The target is a YciI family protein from Demequina, and the sequence shown may be just one domain of it. The site is largely helical, with an acidic stretch alongside a helix bearing arginines and nonpolar side chains.

Target sequence: MPEYLLSVLHNYSTFVSPEGDELQAMYDSVAAFNDELQEAGAWVFAGGLEWPDKASVVDPTGDEPRTTDGPANDSAPTMGGMWIITAADRDAALRWATRGAVACGAPVEVRPFQGE

Starting minibinder, 93 residues: DEDEEELEAFDARMMLRMLRQVLEKLRTQPRAFRFWVQRLRNALLAFAEAVDNPEARERLRELATILAENDEFSPEQRERIRRVIRDVLEELQ

Predicted structure:
């Protein structure tokens, strides 16, 4: 069955992390969506990412190898978390992505994995 | 076109789950009231685009409008919102 990457997008120049009761509400909201994915047999993986300042870029392809701190680009939007799901087709994946976007309160980019 | 019937039944079950979740969380997480109202508003708008019945679509959009009227919720507004959610739950069941 085809697999899709659902990328939660944040503009980190304006993004405010939830705290306290809102952080717990965010966990509960996402957990309910994860439960729906699992009940449907569509869940493969899910994870939240650290903020972009925790990223590093390793690039051995130039004249000299480089490793730099920070994200590959500073432009928003940037992925803050993700799901990998199975879905019968693109329309089914988009329906899941809509529910995921509601659950996390952010836009979700849907991108199919290369198939066999 | 059995896919459309299955999609609407699934969407209706999702909406019922969301309404029940929000109603419970508005009670158990009162400091996150705005969070749950905003999630419900977004769900209502998304599902209104999927609903074939135009009266149901308009009802969903009207509820989303009520939820967007205030960023800070007085106790009276909170009780009004809870009652609206409960009424919709009864209509869908």
């Amino acid at each position: 069955m085809p697999e899709y990457l659902l990328s939660v997008l944040h503009n980190y120049s304006t993004f405010v992390s939830p705290e306290g009761d809102e952080l717990q509400a965010m966990y509960d909201s996402v957990a309910a969506f994860n439960d729906e994915l699992q009940e449907a047999g569509a869940w493969v993986f899910a994870g939240g990412l650290e903020w972009p300042d925790k990223a590093s870029v390793v690039d051995p392809t130039g004249d000299e190898p480089r490793t730099t701190d920070g994200p590959a680009n500073d432009s928003a939007p940037t992925m803050g978390g993700m799901w990998i799901i199975t879905a019968a087709d693109r329309d089914a994946a988009l329906r899941w992505a809509t529910r995921g976007a509601v659950a996390c309160g952010a836009p979700v980019e849907v991108r199919p994995f290369q198939g066999e | 076109d059995e896919d459309e019937e299955e999609l609407e039944a699934f969407d209706a079950r999702m909406m019922l789950r969301m309404l029940r979740q929000v109603l419970e969380k508005l009670r158990t997480q009162p400091r996150a009231f705005r969070f749950w109202v905003q999630r419900l508003r977004n769900a209502l708008l998304a599902f209104a685009e999927a609903v074939d019945n135009p009266e149901a679509r308009e009802r969903l959009r009207e509820l989303a409008t009520i939820l967007a009227e205030n960023d800070e919720f007085s106790p009276e507004q909170r009780e009004r919102i809870r009652r609206v959610i409960r009424d919709v739950l009864e209509e869908l069941q």

At the outset, the binder's first helix rests Phe10 on target Trp96 and Met14 on target Arg99, while its Arg17 and Lys25 form salt bridges with target Glu39 and Asp28. On the binder's second helix, Phe35 and Trp36 cover target Ala25 and Ser29, and Arg39 hydrogen bonds to the target backbone at Val102, Ala103 and Cys104.

All structures and outcomes here are computed, and none has been confirmed by experiment. Each step mutates the best design so far, called the parent, and is compared with it.

## Step 1: Leu7 and Gln21

What does L7E+Q21F do to the starting design?

Result: A stronger binder is expected, and both mutations are kept. In the first helix, Gln21 only grazes the target, whereas Phe21 settles against target Ala32, plausibly covering a small nonpolar patch. Binder loop position 7 loses its contact with target Arg95. Either mutation could account for the gain.

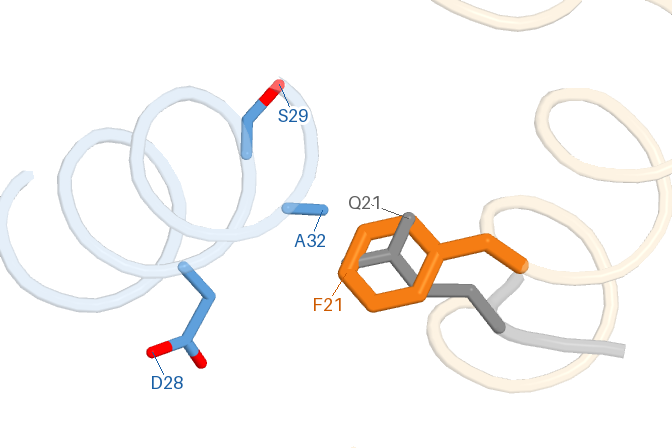
Q21F, with the old side chain gray, the new one orange, and target Asp28, Ser29 and Ala32 blue. These views use one predicted model apiece and draw its polar contacts as dashes; a bond that most other predictions lack is treated as absent in the text.

## Step 2: Glu8 and Phe35

How does the parent respond to E8D+F35Y?

Result: The variant is expected to be a much weaker binder, so the parent stays. No reliable complex is predicted. In the parent, binder Glu8 has no lasting contact, but Phe35 nestles among target Glu22, Ala25, Met26 and Ser29, where an added hydroxyl may be hard to accommodate.

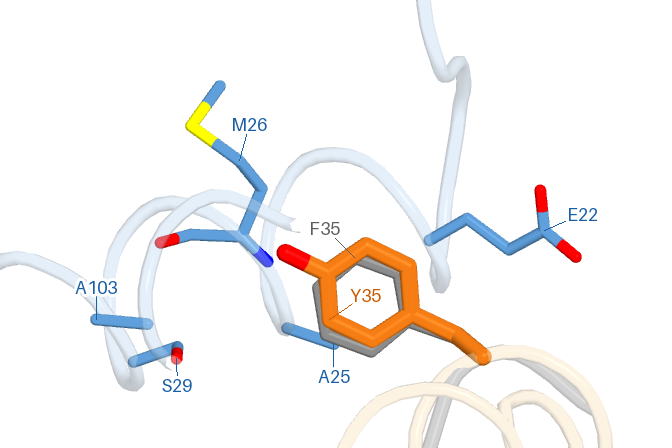
F35Y beside target Glu22, Ala25, Met26 and Ser29.

## Step 3: Arg17

What happens when R17Y trades a charge for an aromatic ring?

Result: Expect a much weaker binder; the mutation is dropped. Binder Arg17 forms salt bridges with target Glu36 and Glu39, which neutral tyrosine cannot do. That is a likely cause, although the variant cannot be placed on the target with confidence.

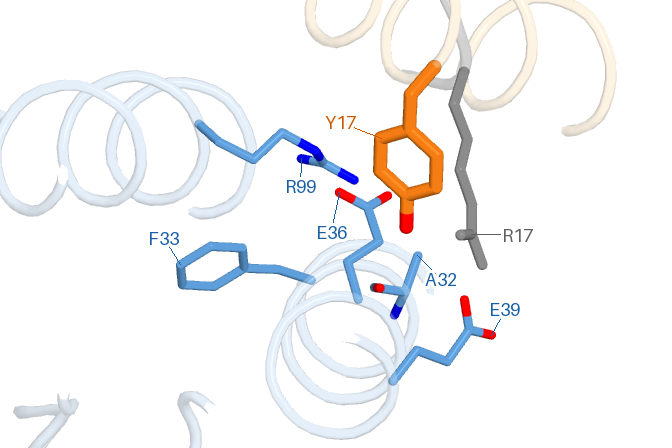
R17Y overlaid on the parent's pose, near target Glu36 and Glu39.

## Step 4: Met15 and Glu69

Where does M15F+E69R take the design?

Result: It is expected to be a stronger binder and becomes the parent. Binder Met15 has no steady partner, while Phe15 reaches from the first helix to target Thr98, perhaps burying more surface. Binder position 69, in the third helix, stays out of contact, and Lys25 stops packing against target Asp28. Neither mutation is tested alone.

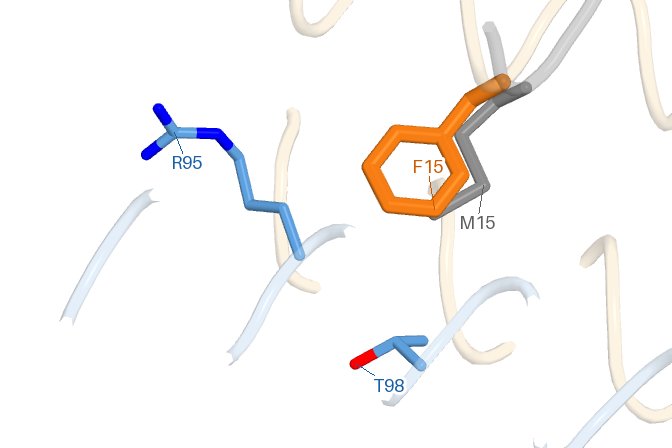
M15F with target Arg95 and Thr98.

## Step 5: Arg17 and Arg31

What would you predict for R17K+R31P?

Result: This pair is expected to give a much weaker binder and is discarded. With no dependable pose, the explanation is tentative. Lysine keeps the charge but may lack arginine's reach toward target Glu36 and Glu39. Proline could distort the binder loop where Arg31 touches target Asp21.

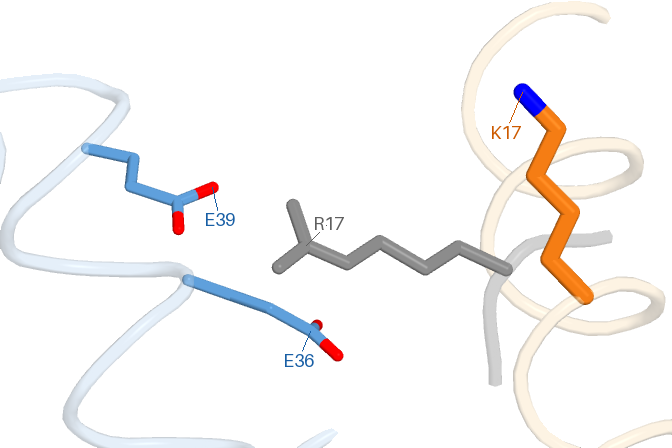
R17K overlaid on the parent's pose, with target Glu36 and Glu39.

## Step 6: Leu16 and Asn42

How does L16R+N42L fare?

Result: The prediction is a stronger binder, and both mutations carry forward. In the second helix, Asn42 merely brushes target Val102, while Leu42 lies against target Val102 and Gly105. A nonpolar side chain probably suits that surface better, though binder position 16 may contribute without touching the target. Binder Phe21 also gains contact with target Asp28, and Met14 leaves target Arg95.

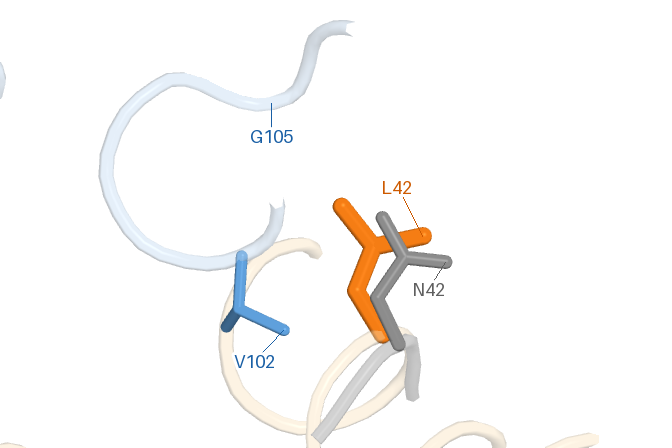
N42L beside target Val102 and Gly105.

## Step 7: Met18 and Lys25

What follows from M18L+K25N in the first helix?

Result: Expected binding is about the same, and the parent is retained. Leu18 touches target Arg99 and Val102 just as methionine does. Asn25 gives up the salt bridge to target Asp28, suggesting that this pairing adds little.

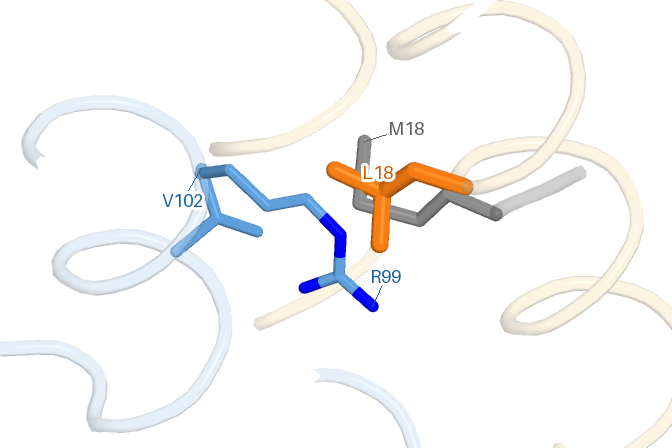
M18L with target Arg99 and Val102.

## Step 8: Lys25 and Phe35

What is the effect of K25Y+F35W?

Result: A much weaker binder is expected, so neither mutation stays. Tyr25 still touches target Asp28, without a salt bridge, and Trp35 loses target Ser29. Binder Arg39 loses its hydrogen bonds to target Ala103 and Cys104, and Arg17 its salt bridge to target Glu36. The bulkier ring at 35 may be shifting the interface.

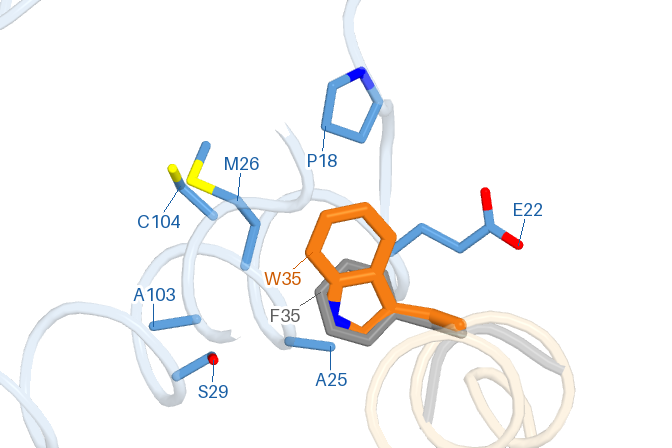
F35W among target Glu22, Ala25, Met26, Ser29, Ala103 and Cys104.

## Step 9: Lys25

What does K25S do by itself?

Result: The variant is expected to be a comparable binder and is not adopted. Serine loses the packing and salt bridge with target Asp28. Exposed charge pairs often yield little because water competes for both partners, which may apply here.

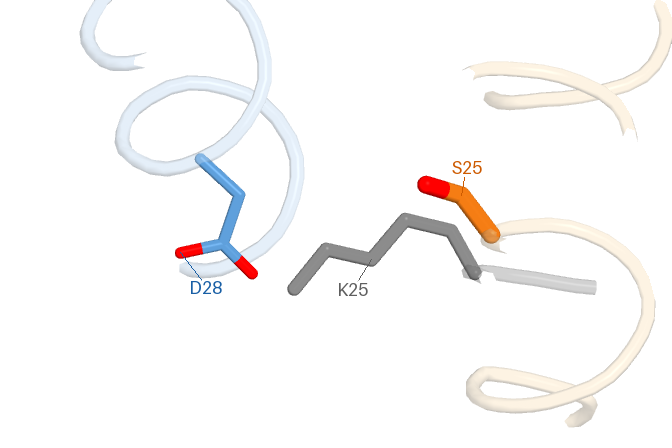
K25S opposite target Asp28.

## Step 10: Ala43 and Ala46

How does the second helix take A43L+A46S?

Result: The design is expected to be a weaker binder, and both alanines remain. Before and after, both positions skim target Val102, and position 46 also skims target Thr98. Binder Asp11 and Arg17 lose packing against target Arg95 and Glu36, respectively, but the local contacts offer no clear explanation.

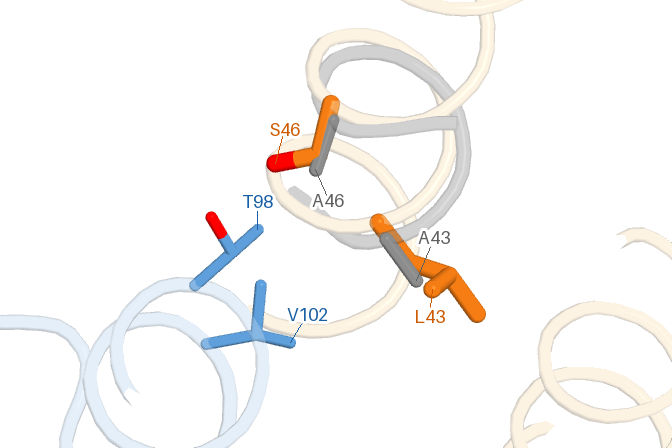
A43L+A46S near target Thr98 and Val102.

## Step 11: Phe35

What happens with the smaller side chain of F35A?

Result: It makes for a much weaker predicted binder and is rejected. Ala35 keeps target Glu22 but loses Ala25, Met26 and Ser29. Binder Arg39 trades its hydrogen bonds to target Val102 and Cys104 for one to target Ser29. The ring seems both to fill space and to help position that arginine.

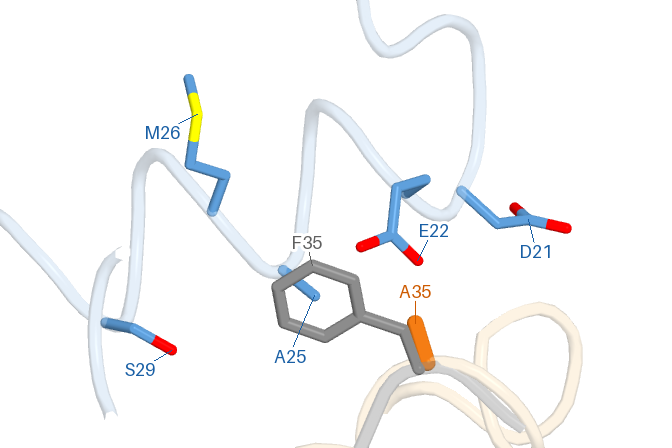
F35A with target Glu22, Ala25, Met26 and Ser29.

## Step 12: Ile81

What comes of I81V in the fourth helix?

Result: This variant is expected to be a stronger binder and is the new parent. Neither residue contacts the target steadily, and binder Asp11 loses a salt bridge to target Arg95. The contacts do not explain the gain.

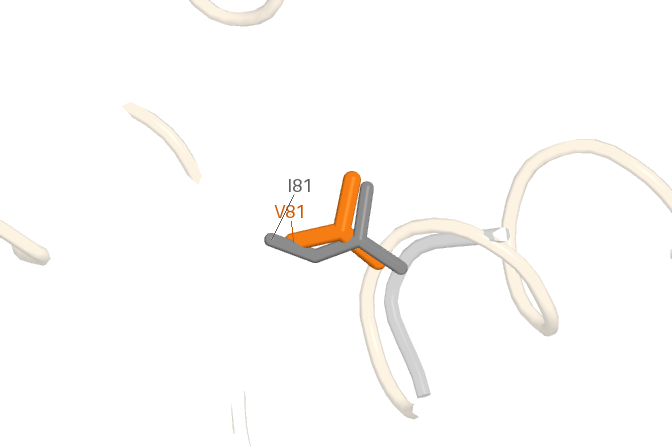
I81V, with no target residue close enough to draw.

## Step 13: Ile66 and Arg86

How does the added negative charge of I66E+R86E play out?

Result: A similar binder is expected, so the parent stands. These positions, in the third and fourth helices, remain off the interface. Binder Asp11 regains its salt bridge with target Arg95, to no evident benefit.

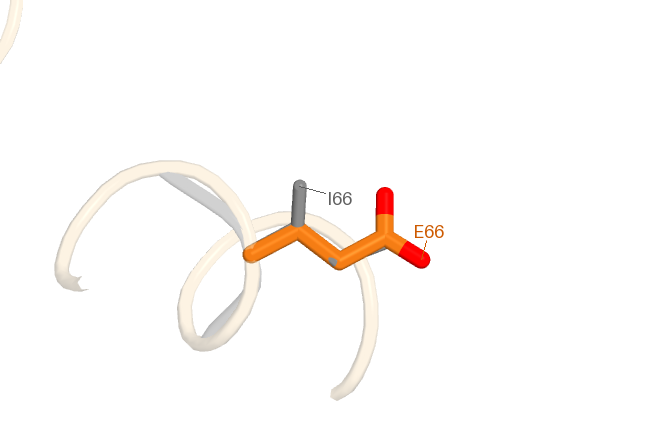
I66E, with no target residue in drawing range.

## Step 14: Ala50

What does A50V bring to the second helix?

Result: Predicted binding is essentially unchanged, and alanine stays. Neither side chain engages the target, although a salt bridge appears between binder Glu7 and target Arg95.

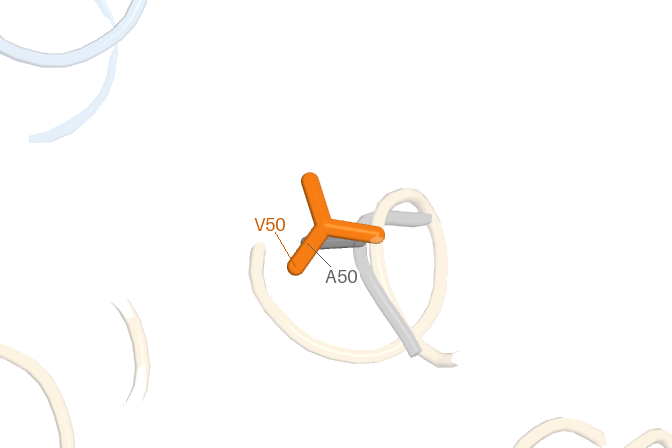
A50V, with no target residue near enough to show.

## Step 15: Phe21 and Arg39

How do the two histidines of F21H+R39H perform?

Result: They are expected to make a much weaker binder and are set aside. His21 keeps target Ala32 but loses Asp28. His39 touches target Val102 and hydrogen bonds to target Ser29, giving up arginine's backbone bonds, probably for lack of reach and suitable donors. Binder Arg31 also loses its salt bridge to target Asp21.

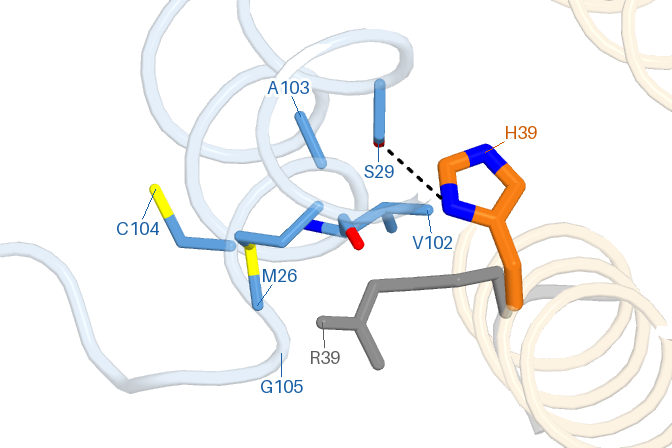
R39H near target Ser29, Val102, Ala103 and Cys104.

## Step 16: Asn70 and Val84

What would you expect of N70R+V84A?

Result: The binder is expected to be about as strong as the parent, which is kept. Neither loop position 70 nor position 84 in the fourth helix holds a target contact, before or after.

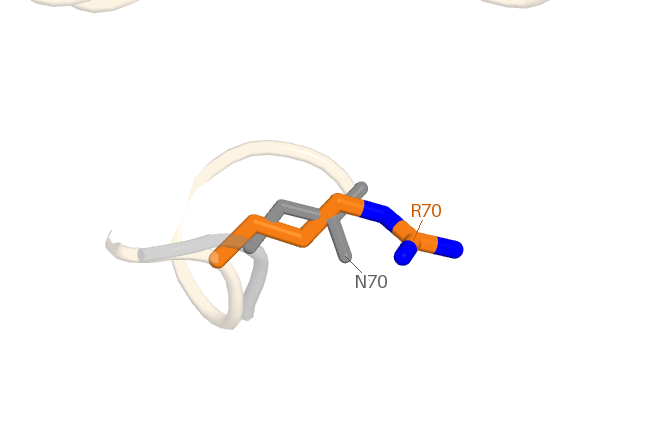
N70R, with no target residue close enough to appear.

## Step 17: Met14 and Arg17

What does M14K+R17Q do in the first helix?

Result: A weaker binder is predicted, and the pair is dropped. Met14 lies against target Trp96 and Arg99, whereas Lys14 loses the tryptophan and puts a positive charge beside the arginine. Gln17 forfeits the salt bridges to target Glu36 and Glu39. Both changes plausibly hurt.

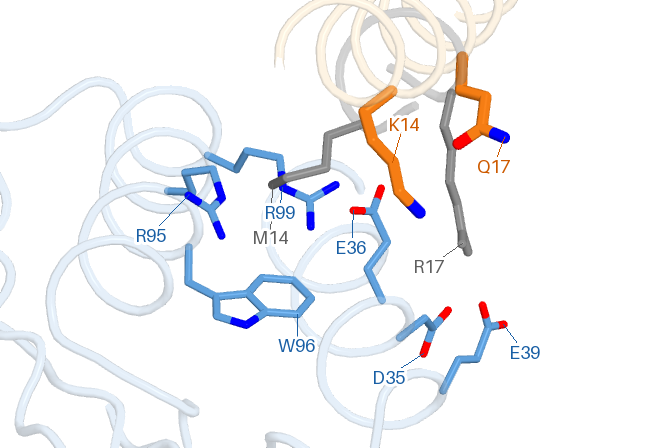
M14K+R17Q with target Glu36, Glu39, Trp96 and Arg99.

## Step 18: Phe35 and Trp36

How does F35M+W36L compare with the parent?

Result: It is expected to be a much weaker binder, and the parent remains. No trustworthy pose emerges. The parent's two rings span target Ala25, Met26, Asp28 and Ser29, and the replacements, though hydrophobic, may lack the broad, flat shape needed there.

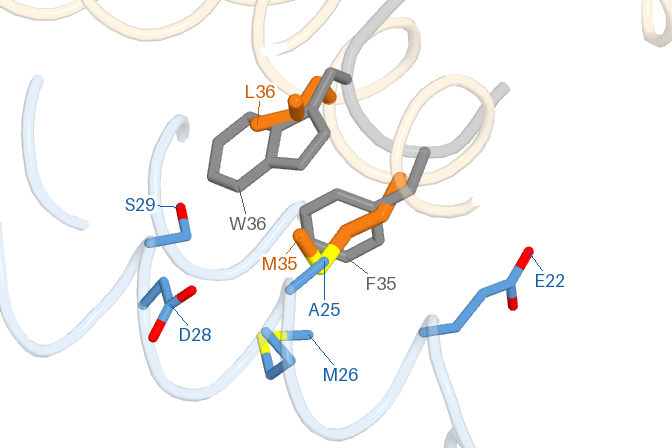
F35M+W36L overlaid on the parent's pose, with target Ala25, Met26, Asp28 and Ser29.

## What this target wants

The best design comes from step 12 and carries L7E+M15F+L16R+Q21F+N42L+E69R+I81V. It is expected to be a much stronger binder than the starting design.

Final sequence: DEDEEEEEAFDARMFRRMLRFVLEKLRTQPRAFRFWVQRLRLALLAFAEAVDNPEARERLRELATILARNDEFSPEQRERVRRVIRDVLEELQ

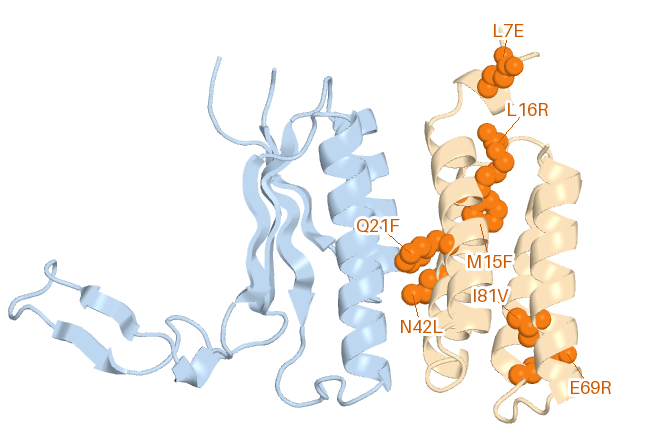
The final complex, with the target pale blue, the binder pale orange and side chains that differ from the start as orange spheres.

The predictions favor phenylalanine at binder position 35, beside Trp36, over target Ala25, Met26 and Ser29. They also favor arginine at binder position 39, to hydrogen bond with the backbone at the end of the target helix, and at 17, to pair with target Glu36 and Glu39. Only positions 17 and 35 among these are tested singly.

Around this core, the favored designs have nonpolar side chains: Met14 on target Trp96 and Arg99, methionine or leucine at 18 on target Arg99 and Val102, Phe21 on target Ala32, and Leu42 on target Val102 and Gly105. The salt bridge from binder Lys25 appears dispensable.

The predictions argue against resizing the ring at binder position 35 or replacing Arg17 and, less directly, against shortening Arg39 or putting a positive charge at 14, next to target Arg99.